Substitutions in an antibody Fv against a MerR family transcriptional regulator

The target was a MerR family transcriptional regulator from Helicobacter rodentium, possibly just one domain of it.

Target sequence: MTYTILEAEHKSGIPSRKIRFWLDKGLFPNIYKDKNGVRLFNQKDIDWLCWINLYRELGMSIKELKYYKDLCEKGDDTLRERLKIIQAQKKKNLAQLAKAQENIAM

Starting Fv, numbered sequentially along each chain: VH: EVQLLESGGGLVQPGGSLRLSCAASGFPFDLYLMNWVRQAPGKGLEWVSSIDVDGSSTYYADSLKGRFTISRDNSKNTLYLQMNSLRAEDTAVYYCARVAQPALDIWGQGTLVTVSS VL: QSVLTQPPSASGTPGQRVTISCTGTSSLTSSTSQVSWYQQLPGTAPKLLIYGNFMRPSGVPNRFSGSKSGTSASLAISGLRSEDFADYYCGTSNLLNDRVVFGGGTRLEIK

Predicted complex (target, then binder):
Amino acid sequence: MTYTILEAEHKSGIPSRKIRFWLDKGLFPNIYKDKNGVRLFNQKDIDWLCWINLYRELGMSIKELKYYKDLCEKGDDTLRERLKIIQAQKKKNLAQLAKAQENIAM
Amino acid sequence: EVQLLESGGGLVQPGGSLRLSCAASGFPFDLYLMNWVRQAPGKGLEWVSSIDVDGSSTYYADSLKGRFTISRDNSKNTLYLQMNSLRAEDTAVYYCARVAQPALDIWGQGTLVTVSS
Amino acid sequence: QSVLTQPPSASGTPGQRVTISCTGTSSLTSSTSQVSWYQQLPGTAPKLLIYGNFMRPSGVPNRFSGSKSGTSASLAISGLRSEDFADYYCGTSNLLNDRVVFGGGTRLEIK
């Protein structure tokens, strides 16, 4: 099953302009285009779209996301490296949370 | 092929202790967060605890008040739950579950713990 | 502090569509929180039905769908079948602290 950008917006709740921005930044290097040049998202692309939105909110850069996607394309041999990337981002976010809590308690 | 098998449940008196085990197979155990979830007879699901891939971070439901300890031995592909100072309200089926971003995608069949005089 | 509220029961007839709600405040409004749905058939362990608010694991029929808006999430089941008789739980988790909250569950009856 495939989805246009508008169908992906409806399904994910992510605005179409944000989806187009990430397409333009190369976060979907293997996106399928039909004979009319229309970009079509499969279910894995929708999963990746939601993953991008989540980790962008957590502060992951476009460069980091592209690297992570490249690792995903290489299959299971990169699972441990991908885990390290996610753990590093979680550590950053927990440190930011602890700092914010300390500031509020002042 | 992916399997989780709980063991160590049984009948125990109030104030007693039990250690539950969950044997994992068919996946790289050391790459996944793991949870314990329990379900009292006729009741809903209650999250008990979570543990990070290397055991460095653990989280517990507030209702447990430090009576339970989650741990893992990645060399044995095994998750543990040490339950101390058991109470009647701890009577439940205890499930282990694998975390996949961040849903609980694989569940064991559970082991029954009964706390009764 | 987070609570997820579900109706304790729902019902429908074969072929109809039913929606089960899951309502919370802080646990559903966070951008780092995601909703999942679990099906528990009588006498069995729960199974993952929906993750990431609306995504289906492999093997889950497309007649199951999920959505999230504001403080509410929904599981929709279309084309109801007798085998859909089960308890359904919503759950949320937060990527930062790995805590999980479950709703109270909804028993779906097929009449």
């Amino acid at each position: 099953m495939t989805y246009t950008i508008l169908e992906a917006e409806h399904k994910s709740g992510i605005p179409s302009r944000k989806i187009r921005f990430w397409l333009d930044k190369g976060l979907f290097p293997n996106i399928y285009k039909d004979k009319n040049g229309v970009r079509l998202f499969n279910q894995k692309d929708i999963d990746w779209l939601c993953w991008i939105n989540l980790y962008r909110e957590l502060g992951m850069s476009i460069k980091e996301l592209k690297y992570y996607k490249d690792l995903c394309e290489k299959g299971d041999d990169t699972l441990r490296e991908r885990l390290k990337i996610i753990q590093a981002q979680k550590k950053k976010n927990l440190a930011q949370l602890a700092k914010a809590q300390e500031n509020i308690a002042m | 092929e992916v399997q989780l098998l709980e063991s160590g449940g049984g009948l125990v008196q109030p104030g007693g202790s039990l250690r539950l085990s969950c044997a994992a197979s068919g996946f790289p155990f050391d790459l996944y967060l793991m949870n314990w979830v329990r379900q009292a007879p006729g009741k809903g699901l209650e999250w008990v605890s979570s543990i990070d891939v290397d055991g460095s971070s653990t989280y517990y439901a507030d209702s447990l008040k430090g009576r339970f300890t989650i741990s893992r031995d990645n060399s044995k592909n095994t998750l543990y739950l040490q339950m101390n100072s058991l109470r009647a309200e701890d009577t439940a089926v205890y499930y282990c579950a694998r975390v996949a971003q961040p849903a609980l995608d694989i569940w064991g069949q559970g082991t029954l713990v009964t706390v009764s005089s | 502090q987070s609570v997820l509220t579900q109706p304790p029961s729902a019902s429908g007839t074969p072929g109809q569509r039913v929606t089960i709600s899951c309502t919370g405040t802080s646990s559903l409004t966070s951008s780092t929180s995601q909703v999942s749905w679990y099906q528990q058939l009588p006498g069995t362990a729960p199974k993952l039905l929906i993750y990431g608010n609306f995504m289906r694991p492999s093997g889950v029929p497309n007649r199951f769908s999920g959505s999230k808006s504001g403080t509410s999430a929904s599981l929709a089941i279309s084309g109801l079948r007798s085998e859909d008789f089960a308890d359904y739980y919503c759950g949320t988790s937060n990527l930062l602290n790995d805590r999980v909250v479950f709703g109270g569950g909804t028993r779906l009856e097929i009449k």

Nothing was measured, and every structure and effect on binding described here is a model's prediction.

Trial 1. Heavy-chain Asp30Glu with light-chain Phe54Tyr came out behind the starting design in the prediction. Glu30 kept the salt bridge to target Arg80. In CDR-L2, Phe54 had rested against target Lys11, Ser12, Ile46 and Cys50, but Tyr54 retained only Ser12 and Cys50. Light-chain Leu96 also lost target Leu58. The added hydroxyl may have suited this partly nonpolar patch poorly, although neither substitution was tried alone.

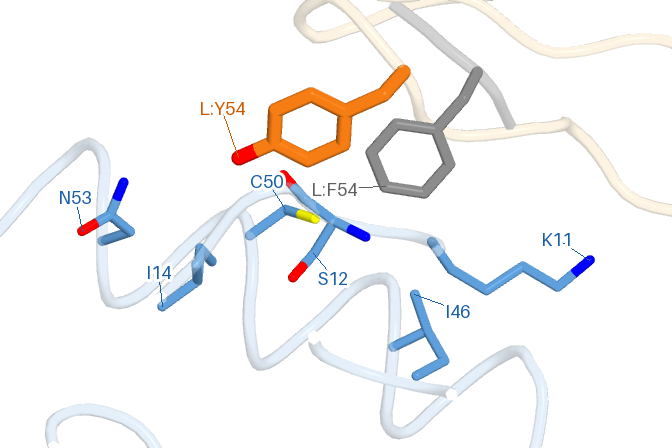
Light-chain Phe54Tyr near target Lys11, Ser12, Ile46 and Cys50, with the old side chain gray, the new one orange and target residues blue. These views use one predicted model apiece and draw its polar contacts as dashes; some don't hold up in repeat predictions, and the text doesn't count them.

Trial 2. With heavy-chain Leu31Ile, predicted binding was essentially unchanged. Both isomers lay against target Leu79, Arg80 and Leu83, so this CDR-H1 site seemed to accept a medium-sized aliphatic side chain with either branching pattern. The starting design remained the running best.

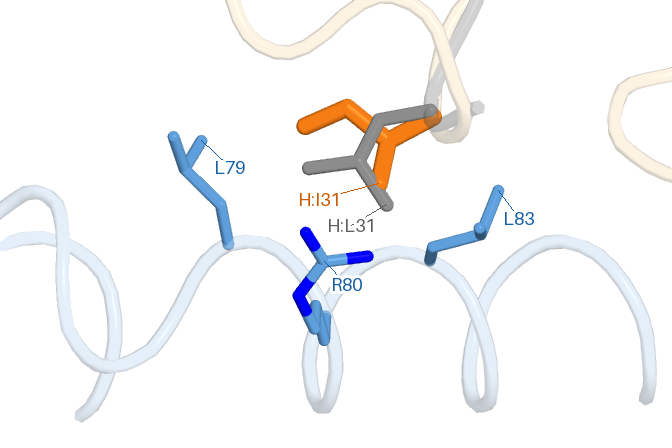
Heavy-chain Leu31Ile beside target Leu79, Arg80 and Leu83.

Trial 3. Heavy-chain Val99Gly was predicted to be tolerated, with no clear gain. Neither residue at this CDR-H3 position made lasting contact with the target, which probably explains why removing the side chain mattered little. Light-chain Met55 picked up target Ile46, but the substitution was not kept.

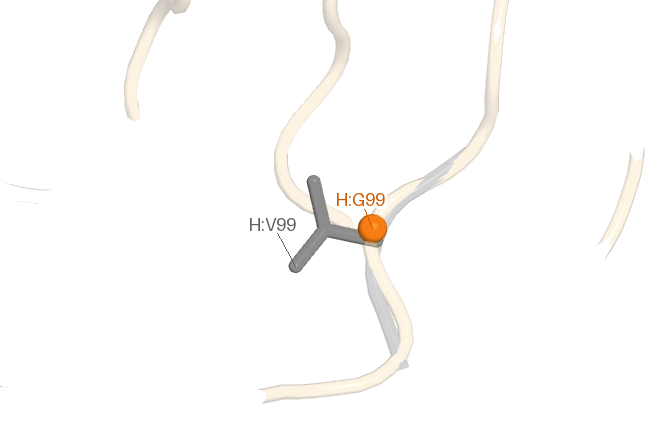
Heavy-chain Val99Gly, with no target residue close enough to draw.

Trial 4. Heavy-chain Leu31Phe plus light-chain Ser31Thr was predicted to be severely damaging. Leu31 had sat against target Leu79, Arg80 and Leu83, and Ser31 against target Glu57. The variant could not be placed reliably on the target, leaving no new contacts to interpret. An aromatic ring may have been too bulky where leucine and isoleucine both fitted, but the threonine could also have been responsible.

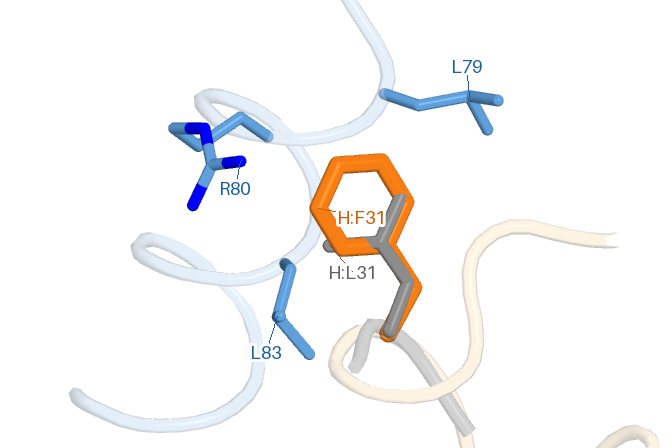
Heavy-chain Leu31Phe with target Leu79, Arg80 and Leu83.

Trial 5. Heavy-chain Asp30Ile with light-chain Leu96Ile ranked far lower than the running best. Again the binding position was too uncertain to read. Isoleucine could not have preserved Asp30's salt bridge to target Arg80, and branching nearer the backbone may have disturbed the fit Leu96 had with target Leu58 and Asn93. The two effects could not be separated.

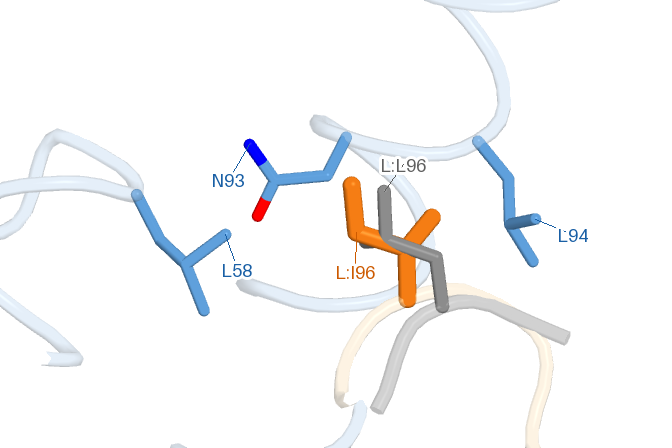
Light-chain Leu96Ile with target Leu58, Asn93 and Leu94.

Trial 6. Light-chain Thr32Ile improved predicted binding. This CDR-L1 position touched target Leu58 before and after, but isoleucine offered it a larger, wholly nonpolar surface in place of a hydroxyl, the likely source of the gain. Elsewhere in the light chain, Met55 reached target Ile46 and Leu96 reached target Lys90. This variant became the running best.

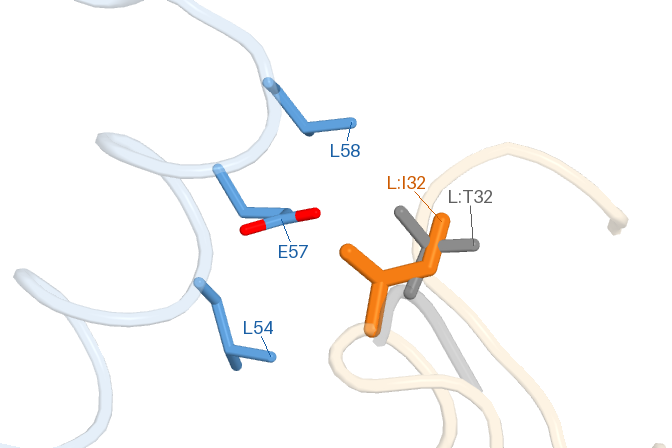
Light-chain Thr32Ile beside target Leu54, Glu57 and Leu58.

Trial 7. Heavy-chain Pro102Phe and light-chain Leu95Val together came out ahead in the prediction. Pro102 in CDR-H3 had made no consistent contact, whereas Phe102 settled against target Leu54 and Tyr55. In CDR-L3, Leu95 had covered target Leu54, Tyr55 and Leu58, and the smaller valine kept only Leu54. Light-chain Gln34 also drew back from that leucine. The valine plausibly made room for the ring on this hydrophobic surface, but credit belonged to the pair, and both were carried forward.

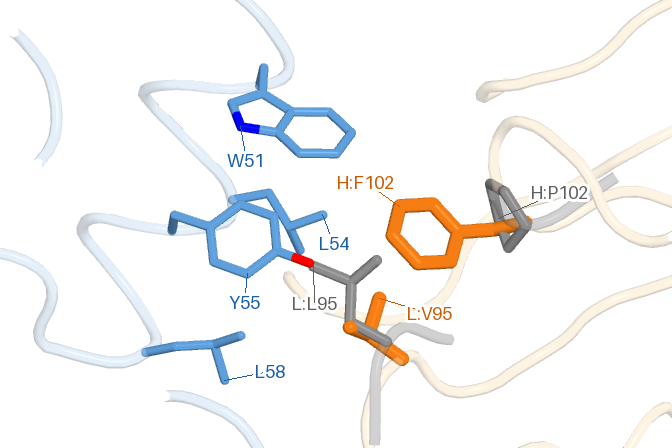
Light-chain Leu95Val and heavy-chain Pro102Phe near target Trp51, Leu54, Tyr55 and Leu58.

Trial 8. Heavy-chain Asp52Asn combined with light-chain Leu96Met was predicted to destabilize the complex. In the running best, Asp52 in CDR-H2 formed a hydrogen bond with target Gln87, which asparagine did not maintain. Met96 kept target Asn93 and gained Leu94 but gave up Leu58 and Lys90, while light-chain Ser31 lost target Glu57. Either the missing bond or the altered packing could have accounted for the decline.

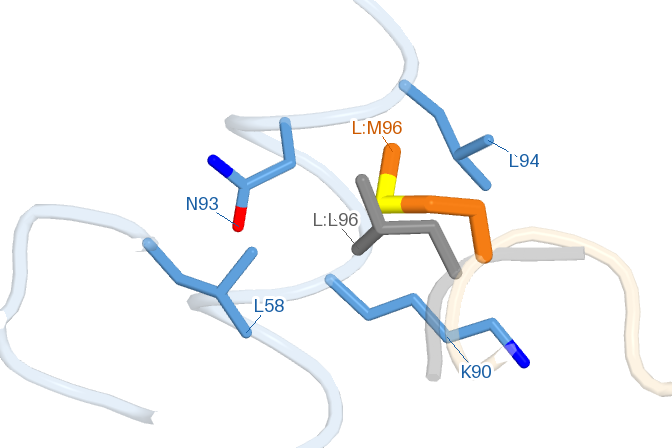
Light-chain Leu96Met among target Leu58, Lys90, Asn93 and Leu94.

Trial 9. Heavy-chain Leu31Glu with heavy-chain Asp52Tyr sharply reduced predicted binding. The Fv shifted on the target. Glu31 formed a salt bridge with target Arg80, but heavy-chain Asp30 lost its own, and Tyr52 found no stable partner in place of target Gln87. Heavy-chain Val53 and Phe102 left target Leu83 and Leu54, respectively. New contacts from heavy-chain Tyr32, Ala100 and Gln101 to target Leu83, Leu79 and Tyr68 evidently did not compensate. The new salt bridge seemed merely to replace an existing one, at the expense of hydrophobic packing.

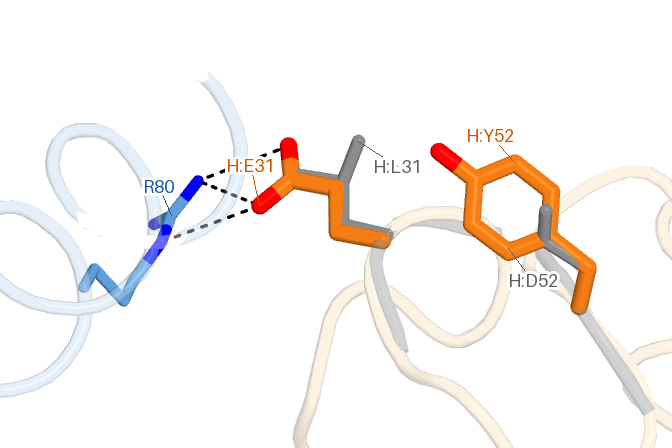
Heavy-chain Leu31Glu and Asp52Tyr near target Arg80, with the old binder laid onto the new pose.

Trial 10. Heavy-chain Leu31Arg ranked lower than the running best. Leucine had leaned on target Leu79 and Arg80. Arginine still reached Leu79 but brought a positive charge close to Arg80, and heavy-chain Val53 lost target Leu83. Charge repulsion was a likely cause, and the results at position 31 as a whole suggested a preference for an uncharged aliphatic residue.

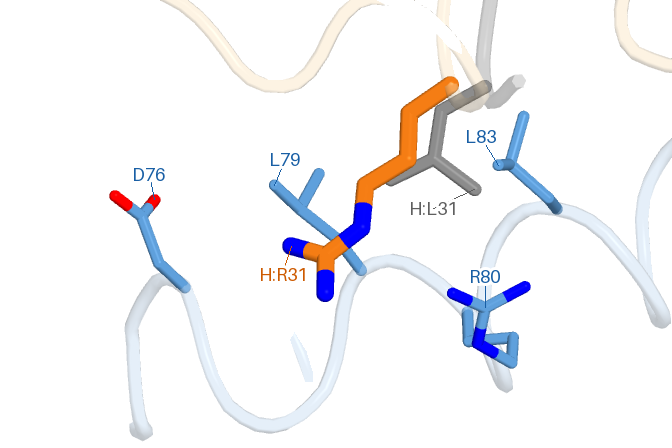
Heavy-chain Leu31Arg near target Asp76, Leu79, Arg80 and Leu83.

Trial 11. Light-chain Ile32Asn plus light-chain Tyr51Asp fell behind in the prediction. Ile32 had been seated against target Leu54 and Leu58, which the polar asparagine only grazed. At framework position 51, aspartate lost tyrosine's hydrogen bond to target Asp47 and was poorly suited to approach another acid. Light-chain Met55 also lost target Gln43 and Ile46, though light-chain Ser31 gained target Leu54. The result fitted a hydrophobic preference at position 32 without isolating it.

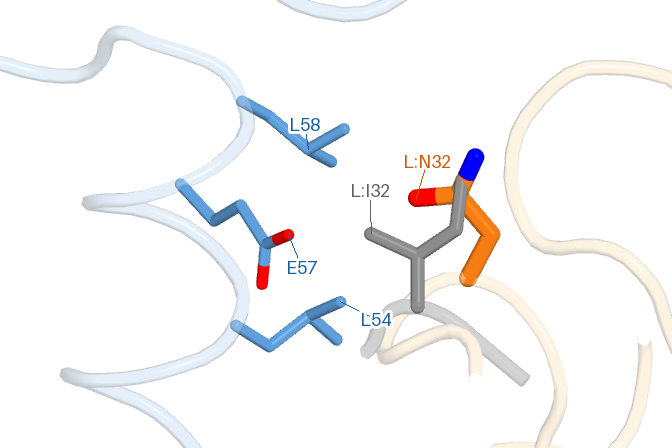
Light-chain Ile32Asn beside target Leu54, Glu57 and Leu58.

Trial 12. Heavy-chain Asp52Ser and heavy-chain Val53Trp left predicted binding about the same. Serine dropped the hydrogen bond to target Gln87, while tryptophan kept valine's contact with target Leu83 and extended to Gln87. The changes may have offset each other, or both may have mattered little. Neither was kept.

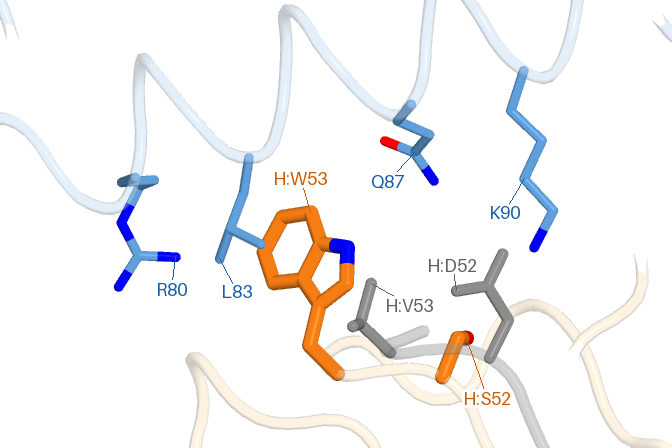
Heavy-chain Val53Trp and Asp52Ser near target Arg80, Leu83, Gln87 and Lys90.

Trial 13. The pairing of heavy-chain Phe102Arg and light-chain Tyr51Trp was predicted to destabilize the complex greatly. Arg102 lost the ring's contact with target Leu54 and scarcely reached Tyr55. The new light-chain tryptophan touched target Asp47 without tyrosine's hydrogen bond, and light-chain Val95 gained target Leu58. Putting a charge where an aromatic ring had covered hydrophobic surface was probably costly, though the bulkier framework residue may have contributed.

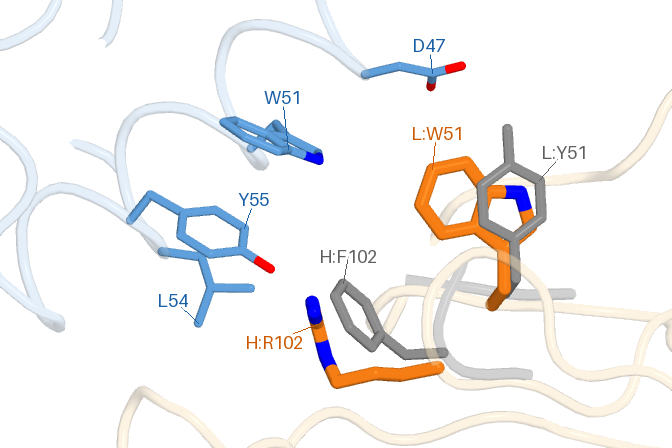
Heavy-chain Phe102Arg and light-chain Tyr51Trp near target Asp47, Trp51, Leu54 and Tyr55.

Trial 14. Heavy-chain Val53Gln with heavy-chain Phe102Trp ranked about level with the running best. Gln53 touched target Leu83 as valine had, and Trp102 kept target Leu54 and Tyr55 while adding Trp51. Position 102 thus appeared to accept either aromatic ring, but the extra contact brought no net gain in this pairing, and the running best stood.

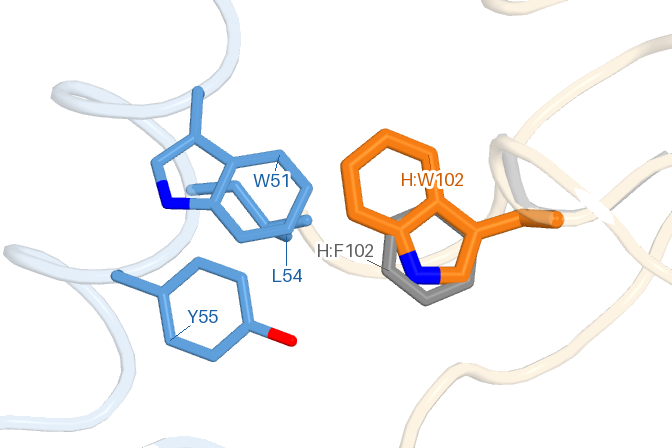
Heavy-chain Phe102Trp beside target Trp51, Leu54 and Tyr55.

Trial 15. Heavy-chain Asp52Gly was predicted to be tolerated, with little change either way. Glycine removed the hydrogen bond to target Gln87 and added no contact, so that bond seemed dispensable. Its loss alone was therefore unlikely to explain trials 8 and 9, which pointed instead to the accompanying substitutions or to the particular residues placed at position 52. Asp52 was retained.

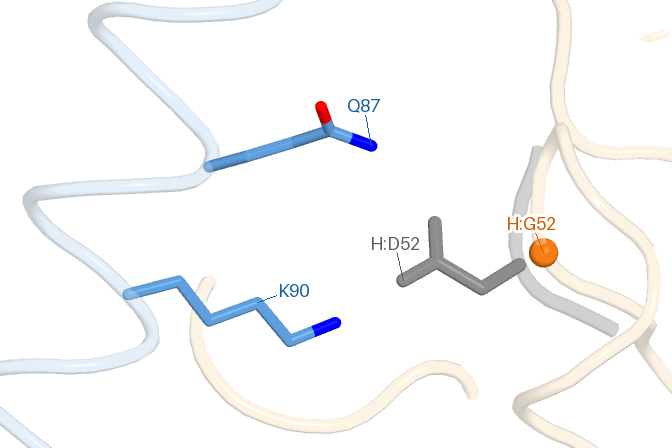
Heavy-chain Asp52Gly near target Gln87 and Lys90.

Trial 16. Light-chain Gln34Leu together with light-chain Met55Ile was predicted to be highly advantageous. Gln34 had only brushed target Leu54, whereas Leu34 lay against target Trp51. Ile55 kept target Asp47 and exchanged methionine's contacts with Gln43 and Ile46 for Cys50 and Trp51. Heavy-chain Gln101 and light-chain Tyr51 also closed in on that tryptophan. Burying its large ring apparently outweighed losing the hydrogen bond from light-chain Tyr51 to target Asp47 and the contact of light-chain Phe54 with target Lys11. The pair entered the running best, with their individual shares unresolved.

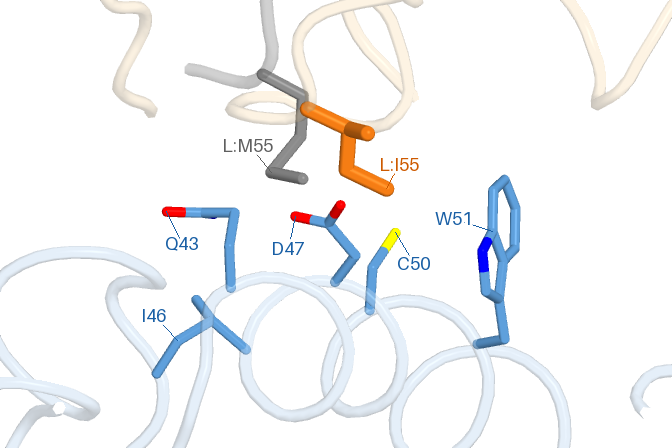
Light-chain Met55Ile among target Gln43, Ile46, Asp47, Cys50 and Trp51.

Trial 17. Heavy-chain Tyr32Gln made no appreciable difference to predicted binding. Tyr32 in CDR-H1 had only skimmed target Leu79, and glutamine made no persistent contact, consistent with a peripheral position. Heavy-chain Leu31 lost target Leu83 without an evident penalty. The substitution was not kept.

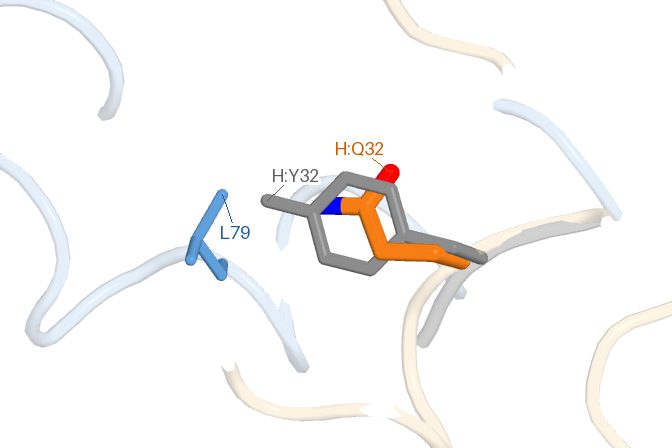
Heavy-chain Tyr32Gln near target Leu79.

The best design overall came from trial 16 and carried heavy-chain Pro102Phe with light-chain Thr32Ile, Gln34Leu, Met55Ile and Leu95Val. It ranked far higher than the start, and its interface was predicted with confidence.

Final sequence: VH: EVQLLESGGGLVQPGGSLRLSCAASGFPFDLYLMNWVRQAPGKGLEWVSSIDVDGSSTYYADSLKGRFTISRDNSKNTLYLQMNSLRAEDTAVYYCARVAQFALDIWGQGTLVTVSS VL: QSVLTQPPSASGTPGQRVTISCTGTSSLTSSISLVSWYQQLPGTAPKLLIYGNFIRPSGVPNRFSGSKSGTSASLAISGLRSEDFADYYCGTSNVLNDRVVFGGGTRLEIK

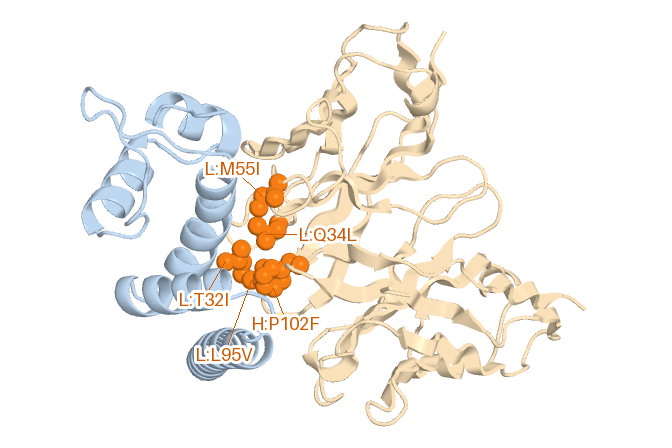
The whole final complex, with the target pale blue, the binder pale orange and side chains that differ from the start as orange spheres.

Above all, the predictions favored nonpolar cover for the target's helical patch of Trp51, Leu54, Tyr55 and Leu58. That meant an aromatic ring at heavy-chain 102 and aliphatic side chains at light-chain 32, 34, 55 and 95, with heavy-chain Gln101 and light-chain Tyr51 helping to enclose target Trp51. On either side, light-chain Phe54 met target Ser12, Ile46 and Cys50, and light-chain Leu96 met target Leu58, Lys90 and Asn93.

Around target Leu79, Arg80 and Leu83, the predictions favored leucine or isoleucine at heavy-chain 31. The best design also kept salt bridges from heavy-chain Asp30 to target Arg80 and from light-chain Asp98 to target Lys90, plus a hydrogen bond from light-chain Ser31 to target Glu57, though none was tested in isolation. Heavy-chain 32, 52, 53 and 99 appeared more forgiving.

The clearest thing to avoid was a positive charge at heavy-chain 31, next to target Arg80. On the weaker evidence of paired substitutions, the predictions also disfavored an acid or aromatic ring there, a nonpolar residue at heavy-chain 30, a charge at heavy-chain 102, a polar residue at light-chain 32, and the replacements tried for light-chain Tyr51, Phe54 and Leu96.